The target is a PfkB-family carbohydrate kinase from Treponema.

Target sequence: MKFICFGEILFDIFKDSARIGGAPLNVAAHFQKLGATGTIVSAVGDDELGRSALDTVKKFGIGSEHIHISEFPTGKAEVFLVDGIADYAFNEPCAWDDIKISDELKGPFDVLCYGTLAQRSEQNRKALCRIWDSIDVPVRFFDVNIRKNFYSKEIIDQGLLHATVLKMNDDEIPVIANAADIGKKNFDETIAELFHRYPLDIILVTLGKKGSVCCTKDGKIFRQNCKDITVVDTVGAGDSLSAGFLYMMLKGAPLQQALAFGSTLADYVCAHQGAIPEYDKELLNKFHYVQDKEGTF

Starting minibinder: RRRRRFRRGGDTYEEILEIVRELREELEELAEKYENGTFTAADREEFDEIVEELFEIVEELTERGEDEELANELFSQAYLAQIIMR

Folding the sequences together gives this model.
């Protein structure tokens, strides 16, 4: 499986630490850990954080040939508390607003992953359009992943028009429905209208502690519950779900198994610090639970 | 010591559950050896057999339409074990 991920590489800045992030990077890193190969299309600054990001990308084995070195500083998301709730401030402009695509970027790829945040830059929207229009990639995965107000009706509509797989959470459904001019409808009607209006084959909906749902264009619905876990850090859990689901789907697994696999990675990531924890035997122990209830444990 | 192996089409659901319990115990032991650096070529061979058995059980449970949740869990476990212990 060969992937291309488009968008932000950034550092989450905490009071005492900095951690590399960005949904495109997290998805790419999980793909590499699963045994896929591919590249990230992004930009970093000519600075210490940018060099650290490049080292990290190379360490994961992600292709770095399409990471532009920008005159803008490497992207940062400063994390702070407002009334006890985590919030973010992004530097603007920053390096991932300045993505450039060379003529060396060529397909075929099996999957493209993109979101909304990087599309706040008009330059990046044009770059992404070049990928949509000229790169041979049959699976186009749009994770809306709304951050603050860094989206518009046009960005969402254009993202949907080029997607074969949509991922959203339950809080994002009204925003997507509004952007698509669907109006106020129930869940099933909204999903059906999205399939009708856009070239989607699959819609993934994450429901937090209630698990996740995979909907297909032919009306099938696959459901996956979350395990009862002690949450340590939710950052990157959705990205690991995305990578796990897409990887297994593209390997030809049944969609229920692909969803269960992605959900397992997400539960594991939630139980560990950071978006890209090492895969170790503890990941295998997350499956050890399920047995016949008849007292086998 | 010598565990019972899965027989496709020949084992009852309850026999499958017992085999799964044993396979999971062995997989846990092999994962421990892998992490602590004592994993041998013989352990690799045993590991490959366990993974093959797990995938066969997944196919059987799926064909019978029995315990879809277990089949999905075993699929994920076998695949992730191959990734982690490659």
């Amino acid at each position: 499986m060969k992937f291309i991920c488009f968008g932000e590489i950034l550092f989450d800045i905490f009071k005492d630490s900095a951690r590399i992030g960005g949904a495109p990077l997290n998805v790419a890193a999980h793909f590499q850990k699963l045994g896929a190969t591919g590249t990230i299309v992004s930009a970093v600054g000519d600075d210490e954080l940018g060099r650290s990001a490049l080292d990290t990308v190379k360490k994961f084995g992600i292709g770095s040939e399409h990471i532009h070195i920008s005159e803008f500083p490497t992207g940062k998301a400063e994390v702070f508390l407002v009334d006890g709730i985590a919030d973010y401030a992004f530097n603007e402009p920053c390096a991932w607003d300045d993505i450039k695509i060379s003529d060396e970027l060529k397909g075929p790829f099996d999957v493209l992953c993109y979101g909304t945040l990087a599309q706040r830059s008009e330059q990046n929207r044009k770059a992404l359009c070049r990928i949509w229009d000229s790169i041979d990639v049959p699976v186009r995965f749009f994770d809306v992943n709304i951050r603050k107000n860094f989206y518009s009706k046009e960005i969402i509509d254009q993202g949907l028009l080029h997607a074969t797989v949509l991922k959203m959470n339950d809080d994002e459904i009204p925003v997507i429905a509004n952007a698509a001019d669907i109006g106020k409808k129930n869940f099933d009607e909204t999903i059906a209208e999205l399939f009708h209006r856009y070239p989607l084959d699959i819609i993934l909906v994450t429901l937090g502690k209630k698990g996740s749902v995979c909907c297909t264009k032919d009306g099938k619905i696959f459901r996956q519950n979350c395990k009862d876990i002690t949450v340590v850090d939710t950052v990157g859990a959705g990205d690991s779900l995305s990578a796990g689901f897409l990887y297994m789907m593209l390997k030809g697994a049944p969609l229920q198994q692909a969803l269960a696999f992605g959900s397992t990675l997400a539960d594991y990531v939630c139980a560990h610090q950071g978006a890209i924890p090492e895969y170790d035997k503890e990941l295998l122990n997350k499956f050890h639970y399920v047995q016949d209830k008849e007292g086998t444990f | 010591r010598r565990r019972r192996r899965f027989r496709r089409g020949g084992d009852t659901y309850e026999e499958i559950l017992e085999i799964v319990r044993e396979l999971r115990e062995e997989l846990e032991e092999l994962a421990e050896k892998y992490e602590n650096g004592t994993f041998t070529a013989a352990d690799r061979e045993e590991f490959d057999e366990i993974v093959e058995e797990l995938f066969e059980i997944v196919e059987e449970l799926t064909e019978r339409g029995e315990d879809e949740e277990l089949a999905n869990e075993l699929f994920s476990q076998a695949y992730l074990a191959q990734i982690i212990m490659r």

Nothing here is measured in a lab: the structures are computed, and each effect is judged from those predictions.

## Design 1

R24Y, in binder helix 1, increases predicted affinity. The arginine only grazes target F287, H288 and Q291, whereas the tyrosine lies against the target loop at N285, K286 and F287. Binder V20 and R21 also reach F287. An aromatic ring probably offers this loop a better packing surface than a flexible, charged chain does. This becomes the working design.

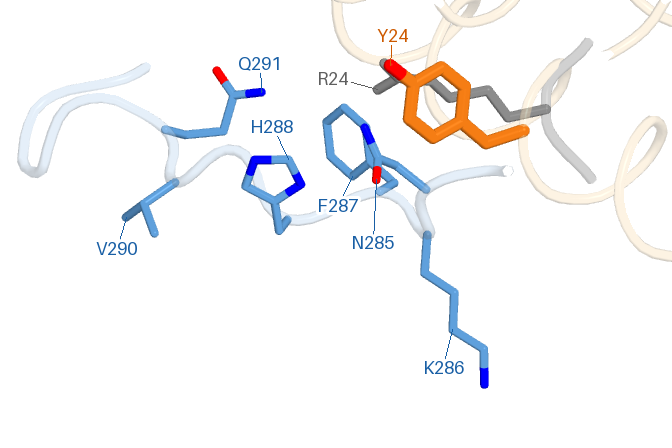
R24Y beside target N285, K286 and F287, with the old side chain gray, the new one orange and target residues blue. These views use one predicted model apiece and draw its polar contacts as dashes; the text counts only contacts that most of the models share.

## Design 2

E68F/F75M, both in helix 3, gives a large predicted loss. F75 had covered target M248, A253 and Q257, but the binder now adopts another pose, with M75 against target P174 and K184. E68 had only brushed target Q256, and F68 finds no consistent partner. Losing the ring at 75 may loosen the original pose, though the two effects cannot be separated. The pair is discarded.

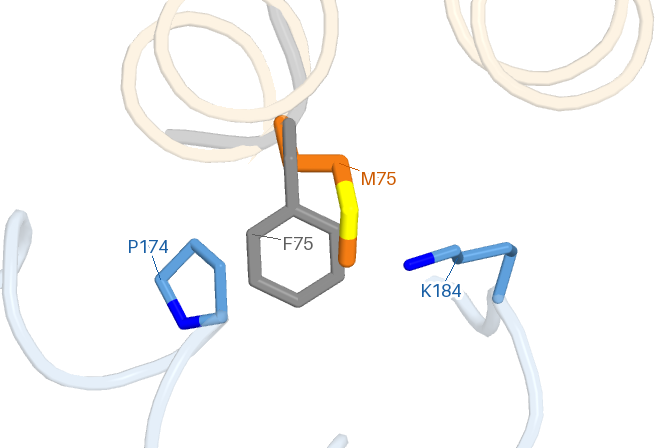
F75M near target P174 and K184, with the old binder laid onto the new pose.

## Design 3

With E28Q/F75N, predicted affinity is essentially unchanged. In helix 1, Q28 trades a salt bridge with target K286 for hydrogen bonds to the backbone of L284 and N285. N75 leaves target M248 and A253 but hydrogen-bonds to Q257. The new polar contacts may offset the lost ones, so a ring at 75 is not essential in this combination. The working design stays.

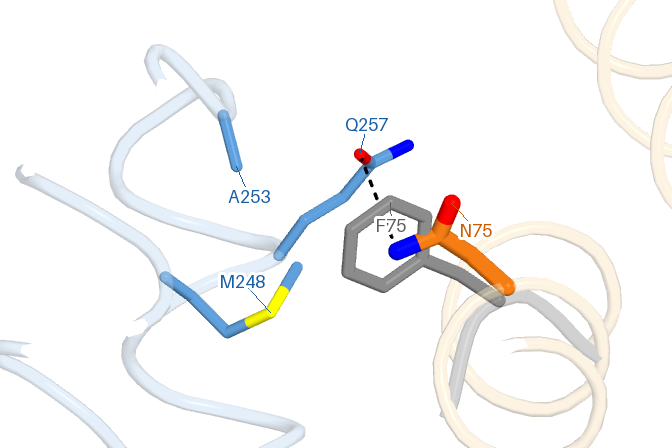
F75N with target M248, A253 and Q257.

## Design 4

E73D/Y79Q, in helix 3, is predicted to improve binding. E73 had only fleeting contacts, while the shorter D73 hydrogen-bonds to target Y289. Q79 keeps the tyrosine's contacts with target M248 and F261 and forms a hydrogen bond with K251. Either polar pairing could contribute, but neither mutation is tested alone. Both enter the working design.

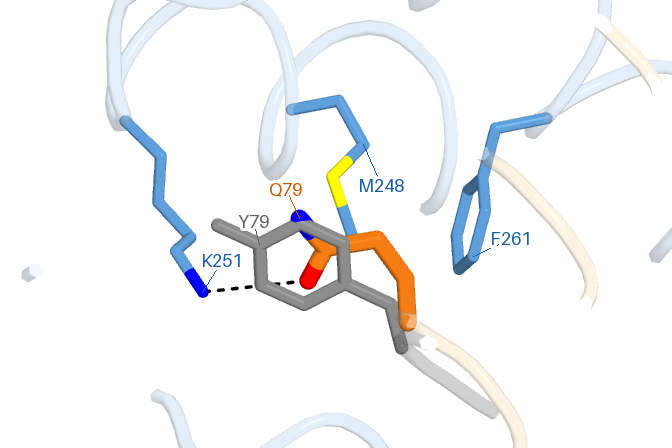
Y79Q with target M248, K251 and F261.

## Design 5

Y24H makes little difference to predicted affinity. The tyrosine rests on target F287, and the histidine meets V290 instead. This loop seems to accommodate either ring, perhaps because it offers several places to settle. Y24 is retained.

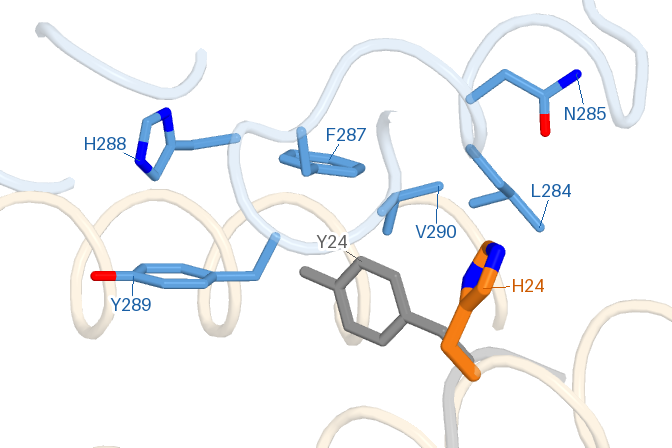
Y24H beside the target stretch from L284 to V290.

## Design 6

L80Q, in helix 3, lowers predicted affinity sharply. The leucine sits against target F261 and L283, and with glutamine the binder can no longer be placed reliably. An amide among these nonpolar side chains would probably give up water without finding hydrogen-bond partners. The working design keeps L80.

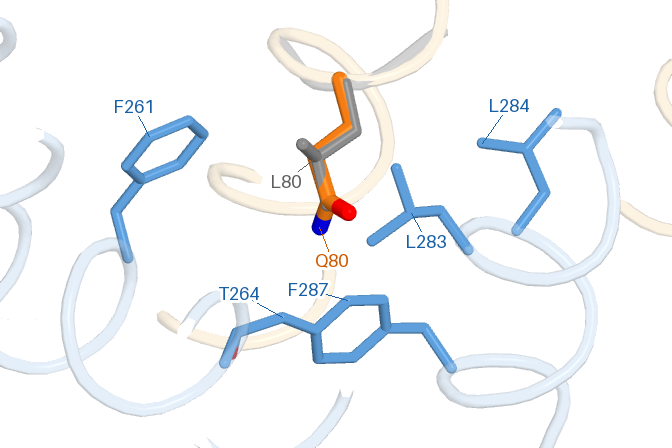
L80Q near target F261, L283 and L284, with the variant laid onto the earlier pose.

## Design 7

E28P is computed to be neutral. E28 has no persistent target contact in this model of the working design, and proline merely skims target N285. Proline usually strains a helix, so the tolerance is better not generalized. The hydrogen bond from binder Q79 to target K251 disappears as other contacts form, with no net cost. The mutation is not kept.

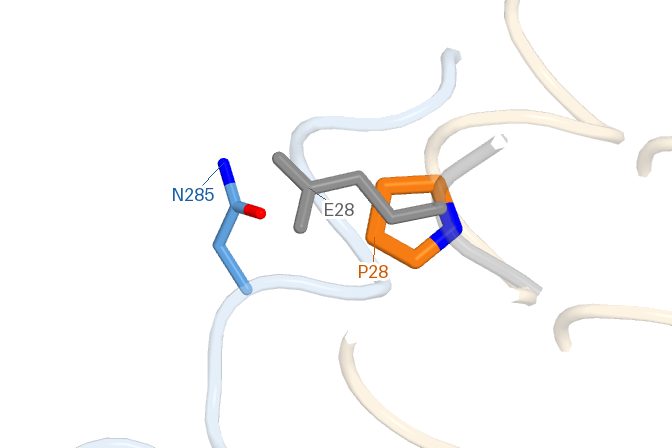
E28P beside target N285.

## Design 8

I83Y, near the end of helix 3, is computed to be strongly unfavorable. The isoleucine fits against target L34 and F261. Tyrosine keeps both, reaches Y247 and M248, and hydrogen-bonds to Y247 and K251, while binder Q79 loses its bond to K251. These richer contacts do not explain the loss, though the ring may be too bulky for the site. I83 stays.

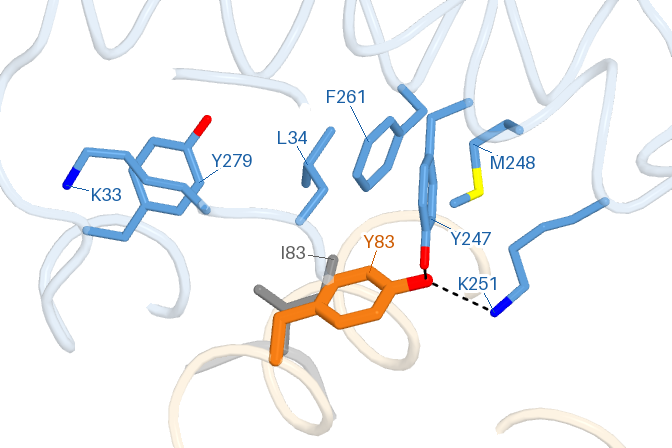
I83Y among target L34, Y247, M248, K251 and F261.

## Design 9

Predicted affinity decreases with A81L, in helix 3. Both side chains touch target L284, so the extra bulk gains no new partner. Binder Q77 loses L284 and Y24 loses target F287, although contacts form elsewhere. Leucine may be nudging the target loop out of a better fit. Alanine is retained.

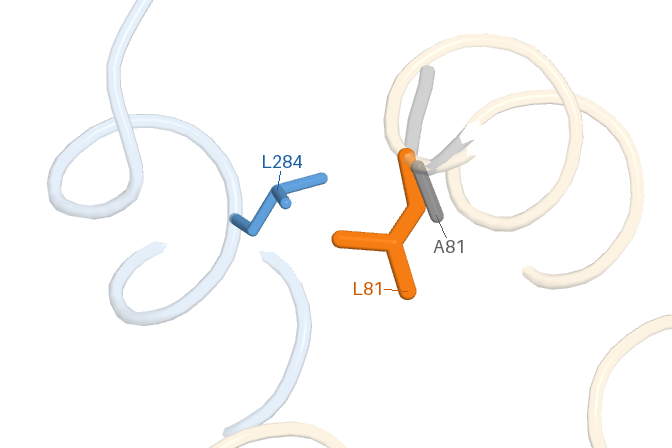
A81L beside target L284.

## Design 10

S76V, in helix 3, brings a predicted gain. Serine touches target F261, while valine also reaches A260 and T264. Replacing a hydroxyl with a small, branched hydrocarbon probably fills this largely nonpolar patch better. The gain comes despite the loss of binder Q79's hydrogen bond to target K251. V76 joins the working design.

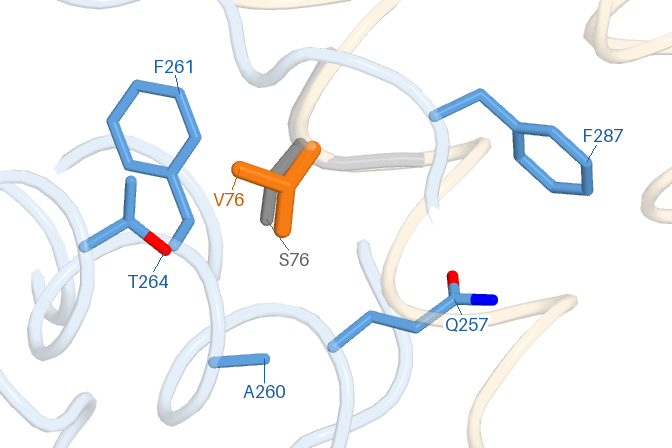
S76V with target A260, F261 and T264.

## Design 11

M85W, at the end of helix 3, is predicted to impair binding. Methionine hardly reaches target L284, whereas tryptophan lies against both L284 and K281. Binder I84 loses K281 while gaining L283, and Y24 loses target N285. The large ring may disturb its neighbors' fit, but the contacts give no clear cause. It is dropped.

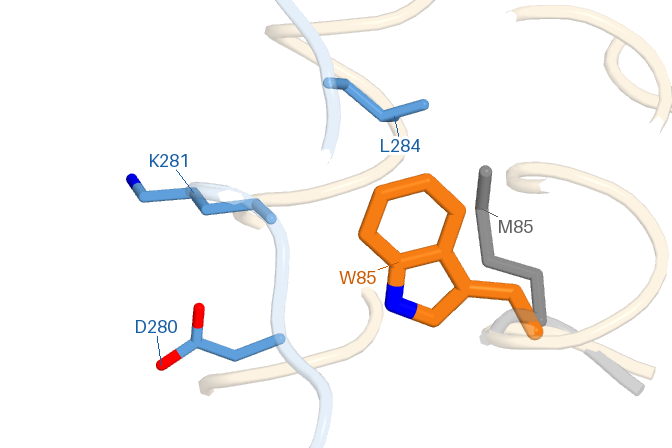
M85W near target D280, K281 and L284.

## Design 12

For R21M/F75D, predicted affinity is far lower. R21, in helix 1, had leaned on target F287, and F75 on M248, A253 and Q257. The variant has no dependable pose. A carboxylate beside M248 and A253 could be costly to bury, but R21M may share the blame. Neither is carried forward.

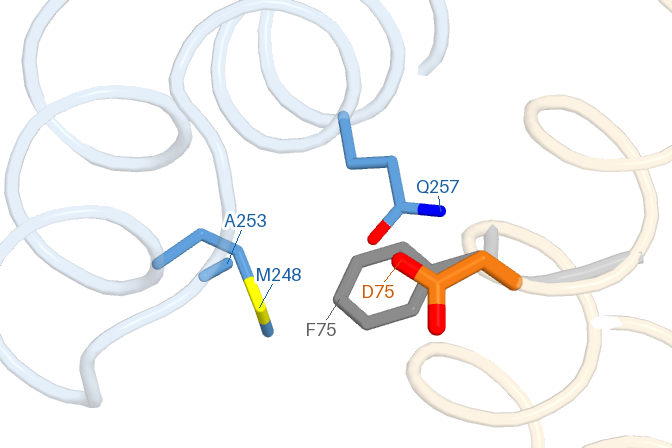
F75D near target M248, A253 and Q257, with the variant laid onto the earlier pose.

## Design 13

F75T/I83V decreases predicted affinity. T75 keeps only target Q257, giving up M248 and A253. V83 holds target L34 but exchanges F261 for Y279, and binder V76 loses target T264. Shrinking both side chains plausibly leaves helix 3 less snugly seated, with each one's share unknown. The working design stands.

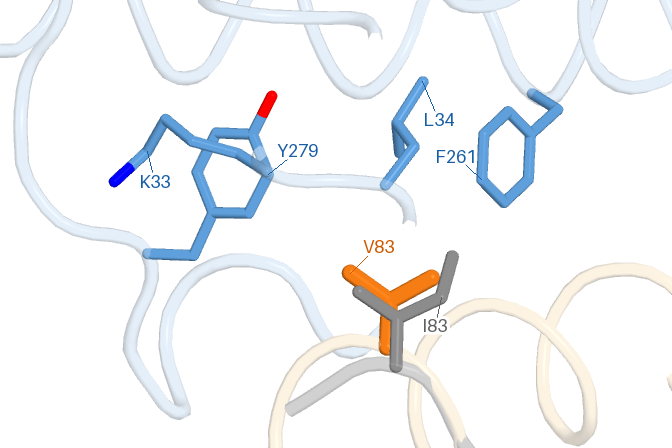
I83V with target L34, F261 and Y279.

## Design 14

L17V, in helix 1, leaves predicted affinity about level. Leucine touches target Y289, and the shorter valine makes no lasting target contact. That contact therefore appears to contribute little. L17 remains.

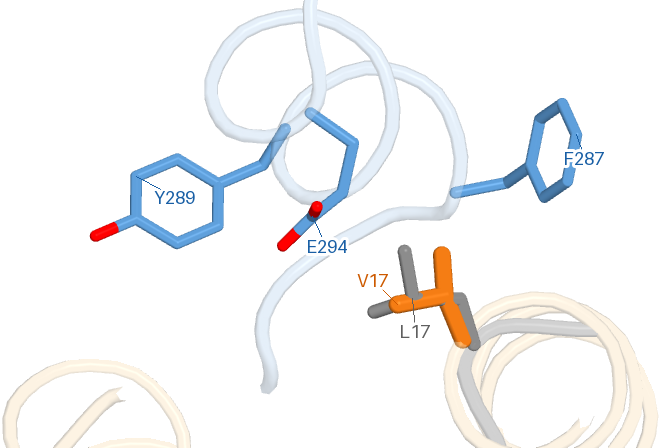
L17V near target F287, Y289 and E294.

## Design 15

E28W has no appreciable effect on predicted binding. Tryptophan replaces the salt bridge to target K286 with packing across K281, E282, L284 and K286. Meanwhile, binder R21 and Y24 lose target F287, so contacts seem to be redistributed without net benefit. E28 is kept.

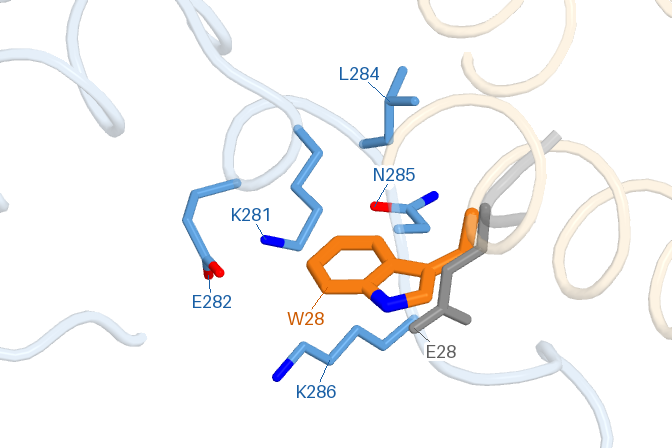
E28W with target K281, E282, L284 and K286.

## Design 16

Predicted affinity holds steady with Q79E. Glutamate preserves the glutamine's contacts with target M248 and F261 and adds a salt bridge to K251. The cost of stripping water from the charges may cancel their attraction. Q79 stays.

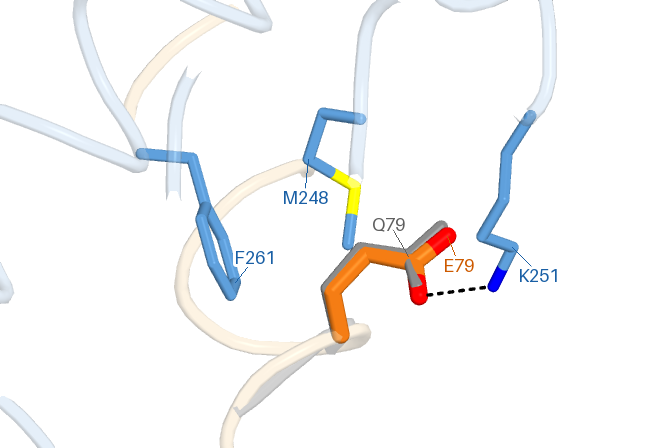
Q79E with target M248, K251 and F261.

## Final design

The best design carries R24Y/E73D/Y79Q/S76V. Its predicted affinity is far higher than that of the starting minibinder, and its interface is modelled with confidence.

Final sequence: RRRRRFRRGGDTYEEILEIVRELYEELEELAEKYENGTFTAADREEFDEIVEELFEIVEELTERGEDEELANDLFVQAQLAQIIMR

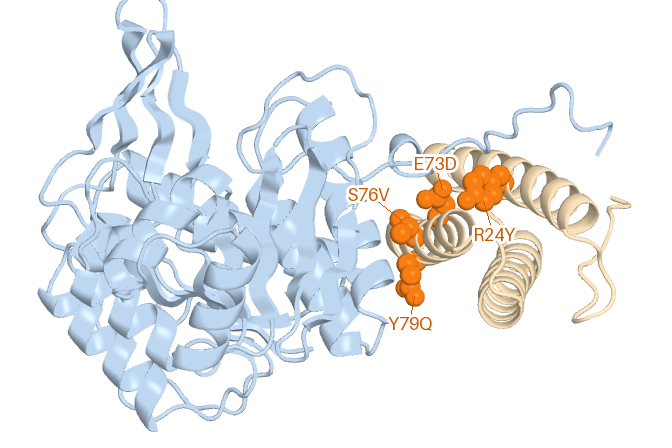
The final complex, with the target pale blue, the binder pale orange and side chains that differ from the start shown as orange spheres.

## What the target wants

The predictions favor a nonpolar face on binder helix 3, gathered around target F261. It needs a small hydrophobic residue at 76, such as valine against target A260 and T264, along with leucine at 80 against L283 and isoleucine at 83 against L34. Binder I84 extends this face toward target Y279 and L284, though it is never varied.

Phenylalanine at 75, over target M248 and A253, is the safest choice. Asparagine is tolerated and methionine, aspartate and threonine appear in predicted losses, but each comes with a second mutation. Glutamine and glutamate serve equally at 79, and D73 is favored as a pair with Q79, although it has no steady contact in the final model.

On helix 1, the predictions favor a ring at 24, tyrosine or histidine, against the target loop around F287. Position 28 accepts very different side chains, and 17 tolerates shortening.

The predictions argue against a polar residue at 80 and against extra bulk at 81, 83 or 85. Against this target, added contacts or an added salt bridge do not by themselves raise predicted affinity.